# Nanobody mutations at the surface of a YbjN domain-containing protein

The target was a YbjN domain-containing protein from Caulobacteraceae.

Target sequence: MDTSQTDETVLLSNDPLDVVEHVLTAENLPFDRTEDGDLAFSLAGDWKDYELWFAWRPEGDTLQLCLSMDQSVPRERRTAAHELIAAINPRVWLGHFELWEDGEIIFRHGMALMTGEQPSLAQAAAMIDVAVEAGDRFYPAFDFMLRGAKSPQEAIAACMFETVGEA

Starting nanobody, numbered sequentially along the chain: EVQLVESGGGLVQPGGSLRLSCAASGFTLNGNHNIGWVRRAPGKGEELVAYIKTRDGTTDYADSVKGRFTISADISKNTAYLQMNSLRVEDTAVYYCAKLLTLLPGVPLHWGQGTLVTVSS

Here is the predicted structure of the unmutated complex.
Amino acid sequence: MDTSQTDETVLLSNDPLDVVEHVLTAENLPFDRTEDGDLAFSLAGDWKDYELWFAWRPEGDTLQLCLSMDQSVPRERRTAAHELIAAINPRVWLGHFELWEDGEIIFRHGMALMTGEQPSLAQAAAMIDVAVEAGDRFYPAFDFMLRGAKSPQEAIAACMFETVGEA
Amino acid sequence: EVQLVESGGGLVQPGGSLRLSCAASGFTLNGNHNIGWVRRAPGKGEELVAYIKTRDGTTDYADSVKGRFTISADISKNTAYLQMNSLRVEDTAVYYCAKLLTLLPGVPLHWGQGTLVTVSS
């Protein structure tokens, strides 16, 4: 509990990101608050460490989570990347992948919050799992297309392979 | 896609033992995951009986099963196990394998189909 602020400031600043900080702190995971107020952290996935950040903008009533897989698409491959993203996104239940103007592939999803509400601990934690699971599922498709010079169709086929659960 | 397939349930007498298995797919147990077992007995709610954090091997158990149940994981088979010893009639339930939230390991995110354990004489 931070007692350096005025009581009214603390009460009026029920920041949804405080819930996310609680979740991360309980698991001893480091995080930073950026100058813009975003909450940034890293989390290990199945393929690599992902960089995540939450943004909360009260005027938009939306808590946003972004995940970067540190994959940048060169200009000549951006049409193929858009085709792959269009093939992937219908398979994503919550959130979506997008290609930012700098060529970075970003997974993003958000939660609408009613005025003055915070997410529950479970809701905040689940947002993170949704993003990490999407990254884990589809990182190989993006990697295969970019590093293996494969078509979007070949890349998505590699990710849709059923696991060996047939005994 | 995350899938969890349980096996090993059945009928056993009080004091007996069973070993439940949970074959995981769509994620690796060598990763940063929480996997556990939830049970539902007739007329009762859900109880998380055990979980393991695959990141560091940390385990936790419900008080009702401490000392009798042991959770483990075999990374090479991508399979989690629940060894149930000294079984009691009140352990009768459908047991579900669950992938739990990474940063809130008491909360299930994905569930298997369940396997029935019946403890009776």

All structures and binding outcomes described here were predicted computationally, and none was measured.

## The CDR loops and the target's acidic residues

The first mutant, K53→Q + T102→L, was predicted to destabilize the complex severely relative to the starting design, which remained the running best. In the binder's CDR2, K53 had formed a salt bridge with target E27, and glutamine found no lasting partner. In CDR3, T102 had hydrogen-bonded to target D129 through both backbone and side chain. Leucine, lacking a hydroxyl, kept only the backbone bond and leaned against target V132. Elsewhere, binder T28 lost its backbone bond to target D46 and binder H110 its hydrogen bond to target E133, although binder K99 gained a salt bridge to target D129. Neither mutation could be blamed separately.

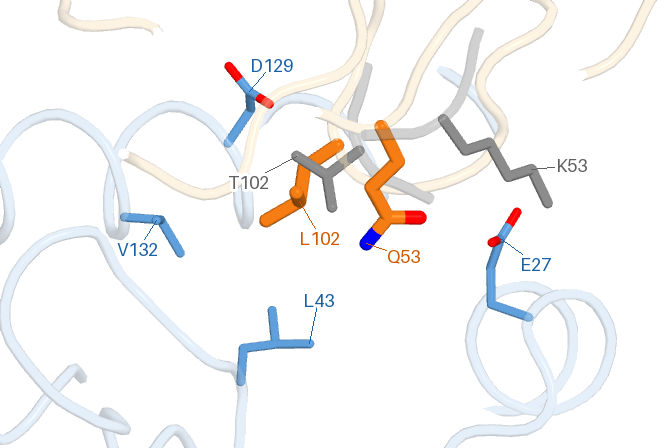
K53→Q + T102→L, with the old side chains in gray, the new ones in orange, and target E27, L43, D129 and V132 in blue. Here and below, any dashes link polar atoms that lie close in one sampled model; the text counts only contacts that most of the models share.

H33→R + T102→L was predicted to destabilize the complex. In CDR1, H33 had hydrogen-bonded to D46 in a target loop, and the longer, charged arginine made salt bridges with target D46 and D136. Binder L102 again traded a side-chain hydrogen bond for contact with target V132. However, the nanobody shifted: its T28 lost the backbone bond to target D46, its L104 left target A122, and its L109 left target D129. The new charge pairs may not have repaid that loss of fit.

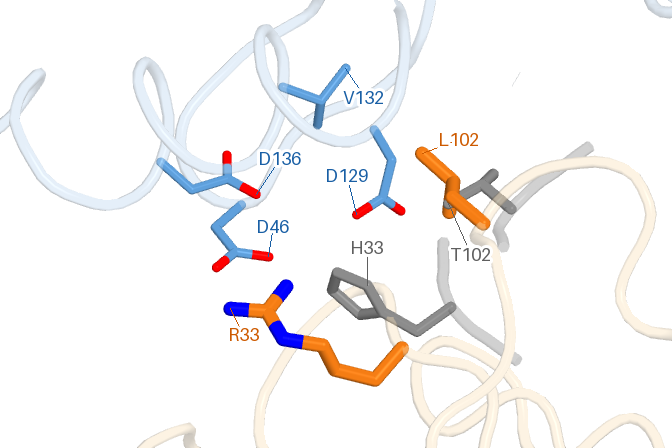
H33→R + T102→L beside target D46, D129, V132 and D136.

For F27→Y + L109→K, the prediction was a large destabilization. Binder F27, in CDR1, had only grazed target D46, while L109, in CDR3, had rested against target D129. A lysine beside that acid might seem a natural match, but the mutant could not be placed reliably on the target. There were therefore no new contacts to interpret, and no way to separate the mutations.

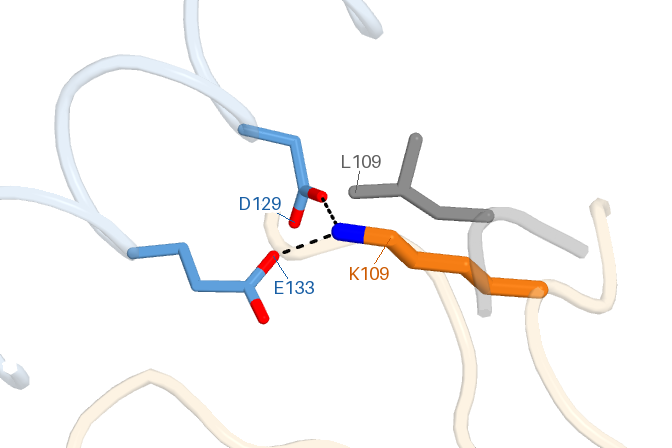
L109→K shown with target D129 and E133.

The pair F27→Y + T102→R was predicted to make the complex less stable. Tyrosine made no persistent contact. Arginine kept the backbone bond to target D129, lay along D129 and V132, and formed salt bridges with the target helix at D129, E133 and D136. As in the mutant carrying R33, the nanobody moved, giving up the same contacts at its T28, L104 and L109. New hydrogen bonds, from binder N32 to the backbone of target A44 and from the backbone of binder L104 to target E27, apparently did not compensate.

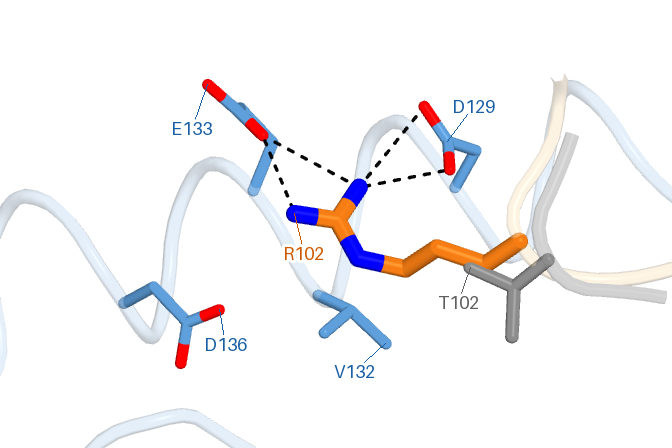
T102→R with target D129, V132, E133 and D136.

Combining F27→K + K99→R was predicted to destabilize the complex greatly. K99, at the start of CDR3, had formed a salt bridge with target E133, whereas binder F27 had been marginal to the interface. No dependable binding arrangement emerged for the mutant. Arginine preserves charge, so its bulkier head may have fitted poorly, or lysine at 27 may have disturbed CDR1 by removing an aromatic ring.

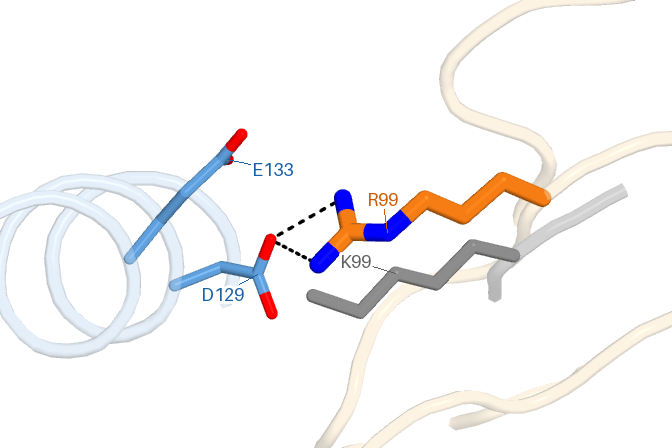
K99→R near target D129 and E133.

The single mutation T28→A was predicted to destabilize the complex sharply. This CDR1 threonine had held target D46 through backbone and side-chain hydrogen bonds as well as close packing. With alanine, the nanobody's position on the target became uncertain. Alanine retains the backbone groups but lacks the hydroxyl and much of the bulk, which suggested that the side chain here helped secure CDR1 against the target loop.

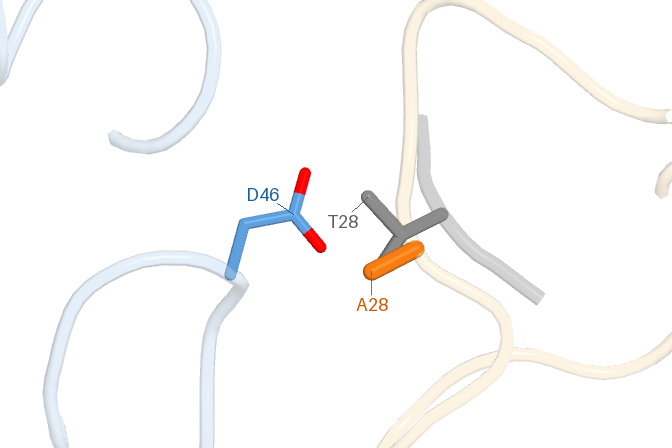
T28→A next to target D46.

With H33→S + T102→L, the complex was predicted to lose stability. Serine, shorter than histidine, no longer bonded to target D46, and leucine again kept the backbone bond to target D129 while touching V132. Binder N32 gained contacts with target A44 and V132, but the binder lost the T28 backbone bond and the packing of L104 and L109 on target A122 and D129, respectively. Every mutant containing T102→L had fared poorly, though always with a second mutation, so leucine's own cost remained unknown.

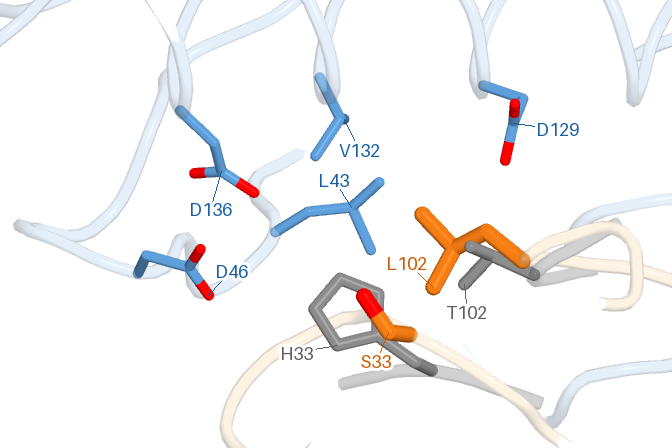
H33→S + T102→L among target L43, D46, D129, V132 and D136.

## CDR3 along the target helix bearing D129 and E133

T102→I left the predicted stability essentially unchanged, and the starting design stayed the running best. Isoleucine gave up the side-chain hydrogen bond to target D129, preserved the backbone bond, and nestled against target D129 and V132. The surrounding contacts survived, and additions included a salt bridge from binder K99 to target D129 and packing of binder L103 against target L24. The hydroxyl thus appeared replaceable, perhaps because isoleucine shares threonine's β-branched shape and offers packing in exchange.

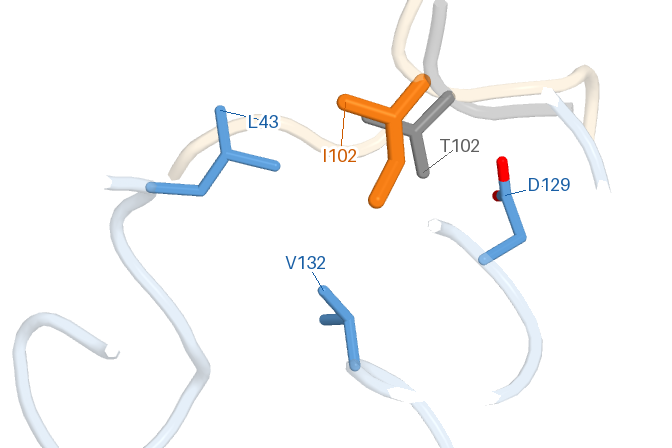
T102→I with target L43, D129 and V132.

L109→D was predicted to destabilize the complex severely. Leucine had lain against target D129, and the aspartate mutant had no trustworthy bound position. A likely explanation was that the mutation both removed a packing surface and brought a negative charge toward the acidic face of the target helix.

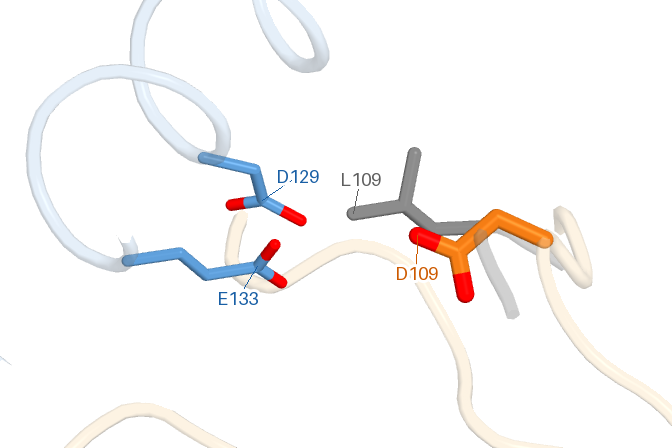
L109→D alongside target D129 and E133.

For L100→H, also in CDR3, a large loss of stability was predicted. Leucine had only brushed target D129, yet with histidine the nanobody could not be placed with confidence. So slight a contact did not explain the result. The leucine may have supported the shape of CDR3 in a way that a polar ring could not.

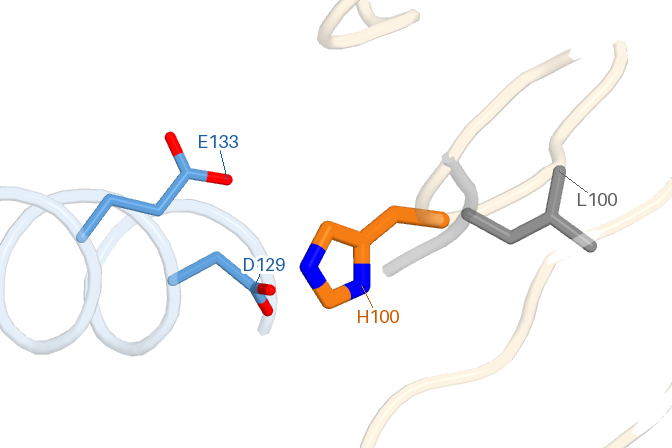
L100→H, with the mutant overlaid on the earlier design's pose, beside target D129 and E133.

H110→R was predicted to destabilize the complex. At the end of CDR3, histidine had both hydrogen-bonded to target E133 and packed against it. Arginine replaced these interactions with a salt bridge to the same residue. The compact ring probably suited this spot better than a long, flexible cation, since an exposed salt bridge must pay for displacing water and ordering the side chains.

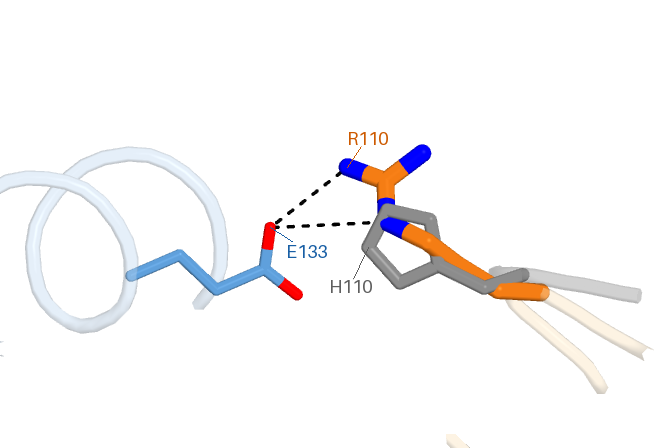
H110→R and target E133.

## CDR2 and CDR1 near target E27 and D46

R55→M, in CDR2, was predicted to stabilize the complex, and this mutant became the running best. Arginine had formed a salt bridge with target E27, whereas methionine made only glancing contact with A44 on a target strand. The contacts alone did not account for the gain. Binder K53 already paired with target E27, so a second positive charge nearby may have been redundant and costly to desolvate.

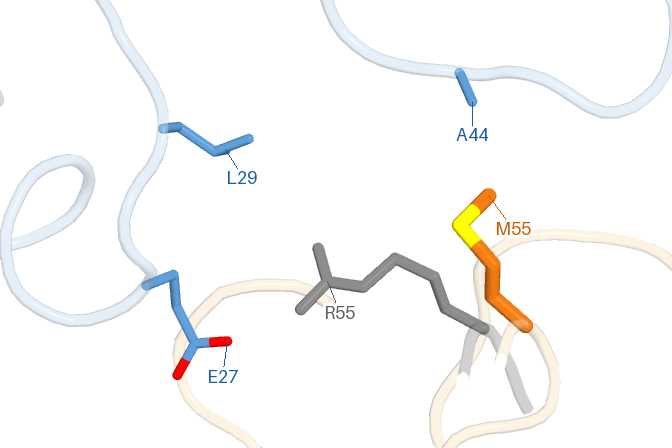
R55→M with target E27, L29 and A44.

Added to the design carrying M55, F27→M made no appreciable difference to predicted stability and was not kept. Methionine skimmed target D46 just as phenylalanine had. An aromatic ring therefore seemed unnecessary at binder position 27, at least when another hydrophobic side chain took its place.

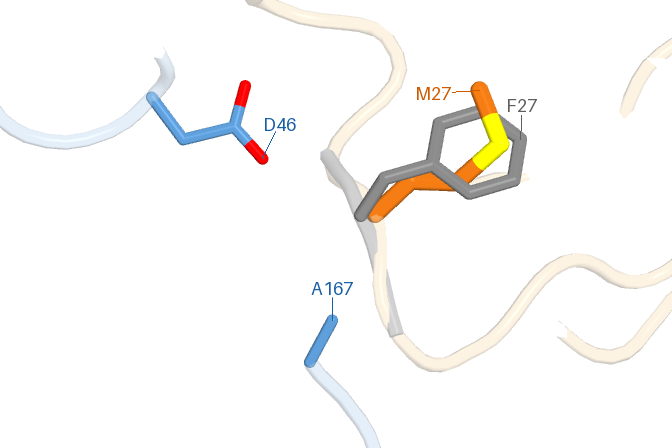
F27→M shown with target D46 and A167.

K53→H was predicted to leave the complex about as stable as the running best, so lysine stayed. Histidine lost the salt bridge to target E27 without finding a steady replacement, and binder T28 stopped packing against target D46. Together with R55→M, this suggested that pairing with target E27 contributed little. It also made the loss of that bridge an unlikely sole explanation for the first mutant's result.

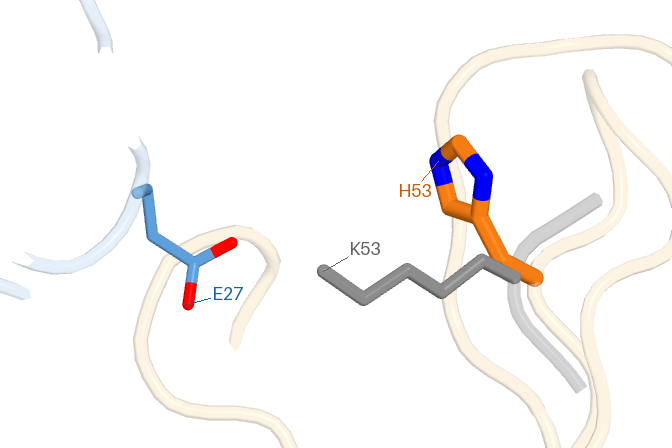
K53→H beside target E27.

## The target's D46–W47 loop and the helix under CDR3

T28→Y + L104→M was predicted to stabilize the complex, and both mutations joined M55 in the running best. Tyrosine preserved the backbone bond and packing with target D46 and extended the contact to target W47. In CDR3, methionine retained leucine's contacts with target L121 and A122 and also reached A125. A broad aromatic ring suits a tryptophan neighbor, and a flexible nonpolar chain can settle over a helix's small alanines. Either mutation or both could have supplied the gain, since neither was tested alone.

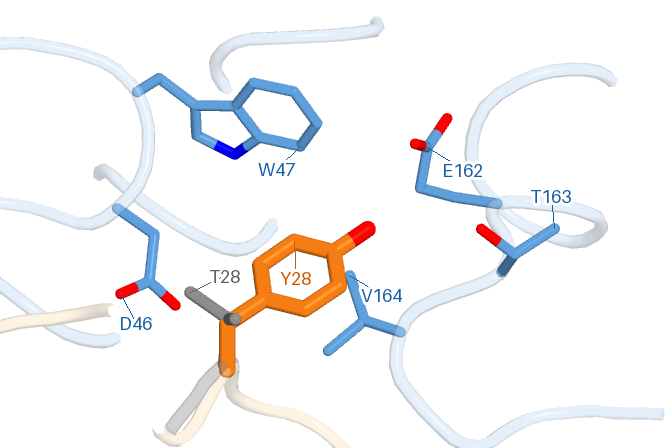
T28→Y with target D46, W47, E162, T163 and V164.

Against this running best, Y28→S + L109→D was predicted to destabilize the complex greatly. Serine maintained the backbone bond to target D46 but lost the packing on D46 and W47. Aspartate sat close to the like charges of target D129 and E133. Binder K99 gained a salt bridge to target D129, apparently too little to offset the lost packing and probable repulsion.

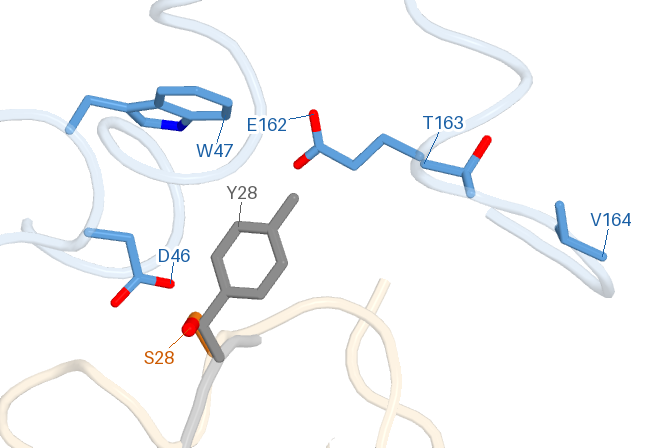
Y28→S with target D46, W47, E162, T163 and V164.

L109→D alone, with binder Y28 retained, was predicted to destabilize the complex and was not carried forward. Leucine's packing against target D129 again gave way to a carboxylate near target D129 and E133, consistent with charge repulsion. The penalty was smaller than when Y28→S accompanied it, implying that serine had carried a cost of its own. That agreed with the earlier alanine result: small side chains seemed to serve binder position 28 poorly.

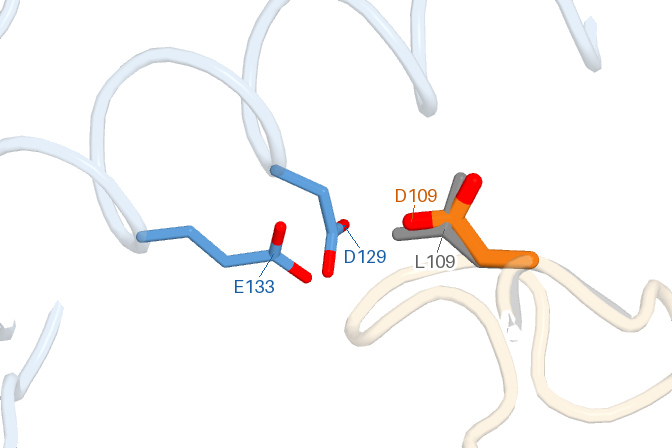
L109→D in the design carrying Y28, M55 and M104, near target D129 and E133.

## The interface as a whole

The best design overall was T28→Y + R55→M + L104→M. It was predicted to form a more stable complex than the starting nanobody, and its interface was modelled with confidence.

Final sequence: EVQLVESGGGLVQPGGSLRLSCAASGFYLNGNHNIGWVRRAPGKGEELVAYIKTMDGTTDYADSVKGRFTISADISKNTAYLQMNSLRVEDTAVYYCAKLLTLMPGVPLHWGQGTLVTVSS

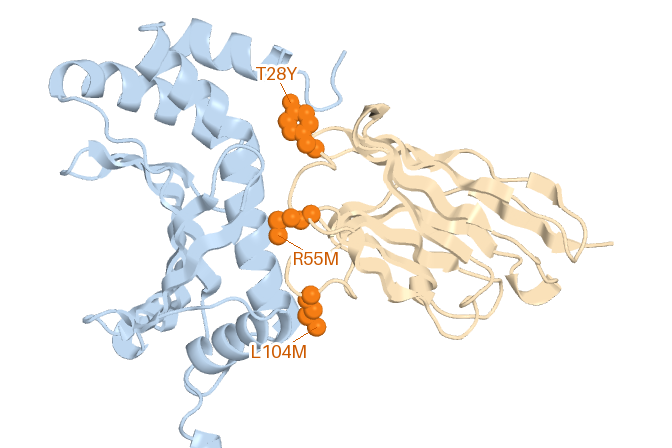
The whole final complex, with the target in pale blue, the binder in pale orange, and the side chains from T28→Y + R55→M + L104→M as orange spheres.

The predictions favored a binder that laid a largely hydrophobic CDR3 across the target's helices. Binder L101 covered target A122, A125, A126 and D129, binder L103 met target V23, E27, L29 and I128, and binder V107 touched target A122, although none of these binder positions was varied. Binder M104 spread over target L121, A122 and A125, and binder L109 rested on target D129.

Polar contacts accompanied this packing. Binder position 102 made a backbone hydrogen bond to target D129, with threonine or isoleucine about equally favored. Target E133 was held by binder K99 and H110, and histidine was preferred to arginine at 110. In CDR1, the predictions favored keeping H33 bonded to target D46 and having a side chain at 28 large enough to pack against that loop, with tyrosine also reaching target W47. In CDR2, methionine was preferred to arginine at 55, while 53 accepted lysine or histidine.

The predictions argued against small residues at binder position 28, histidine in place of L100, and aspartate at 109. They also gave no support to adding positive charge simply because the target was acidic: every mutant that introduced lysine or arginine was predicted to destabilize the complex, although most carried a second mutation. What they favored was broader, snug packing that preserved the backbone hydrogen bonds to target D46 and D129.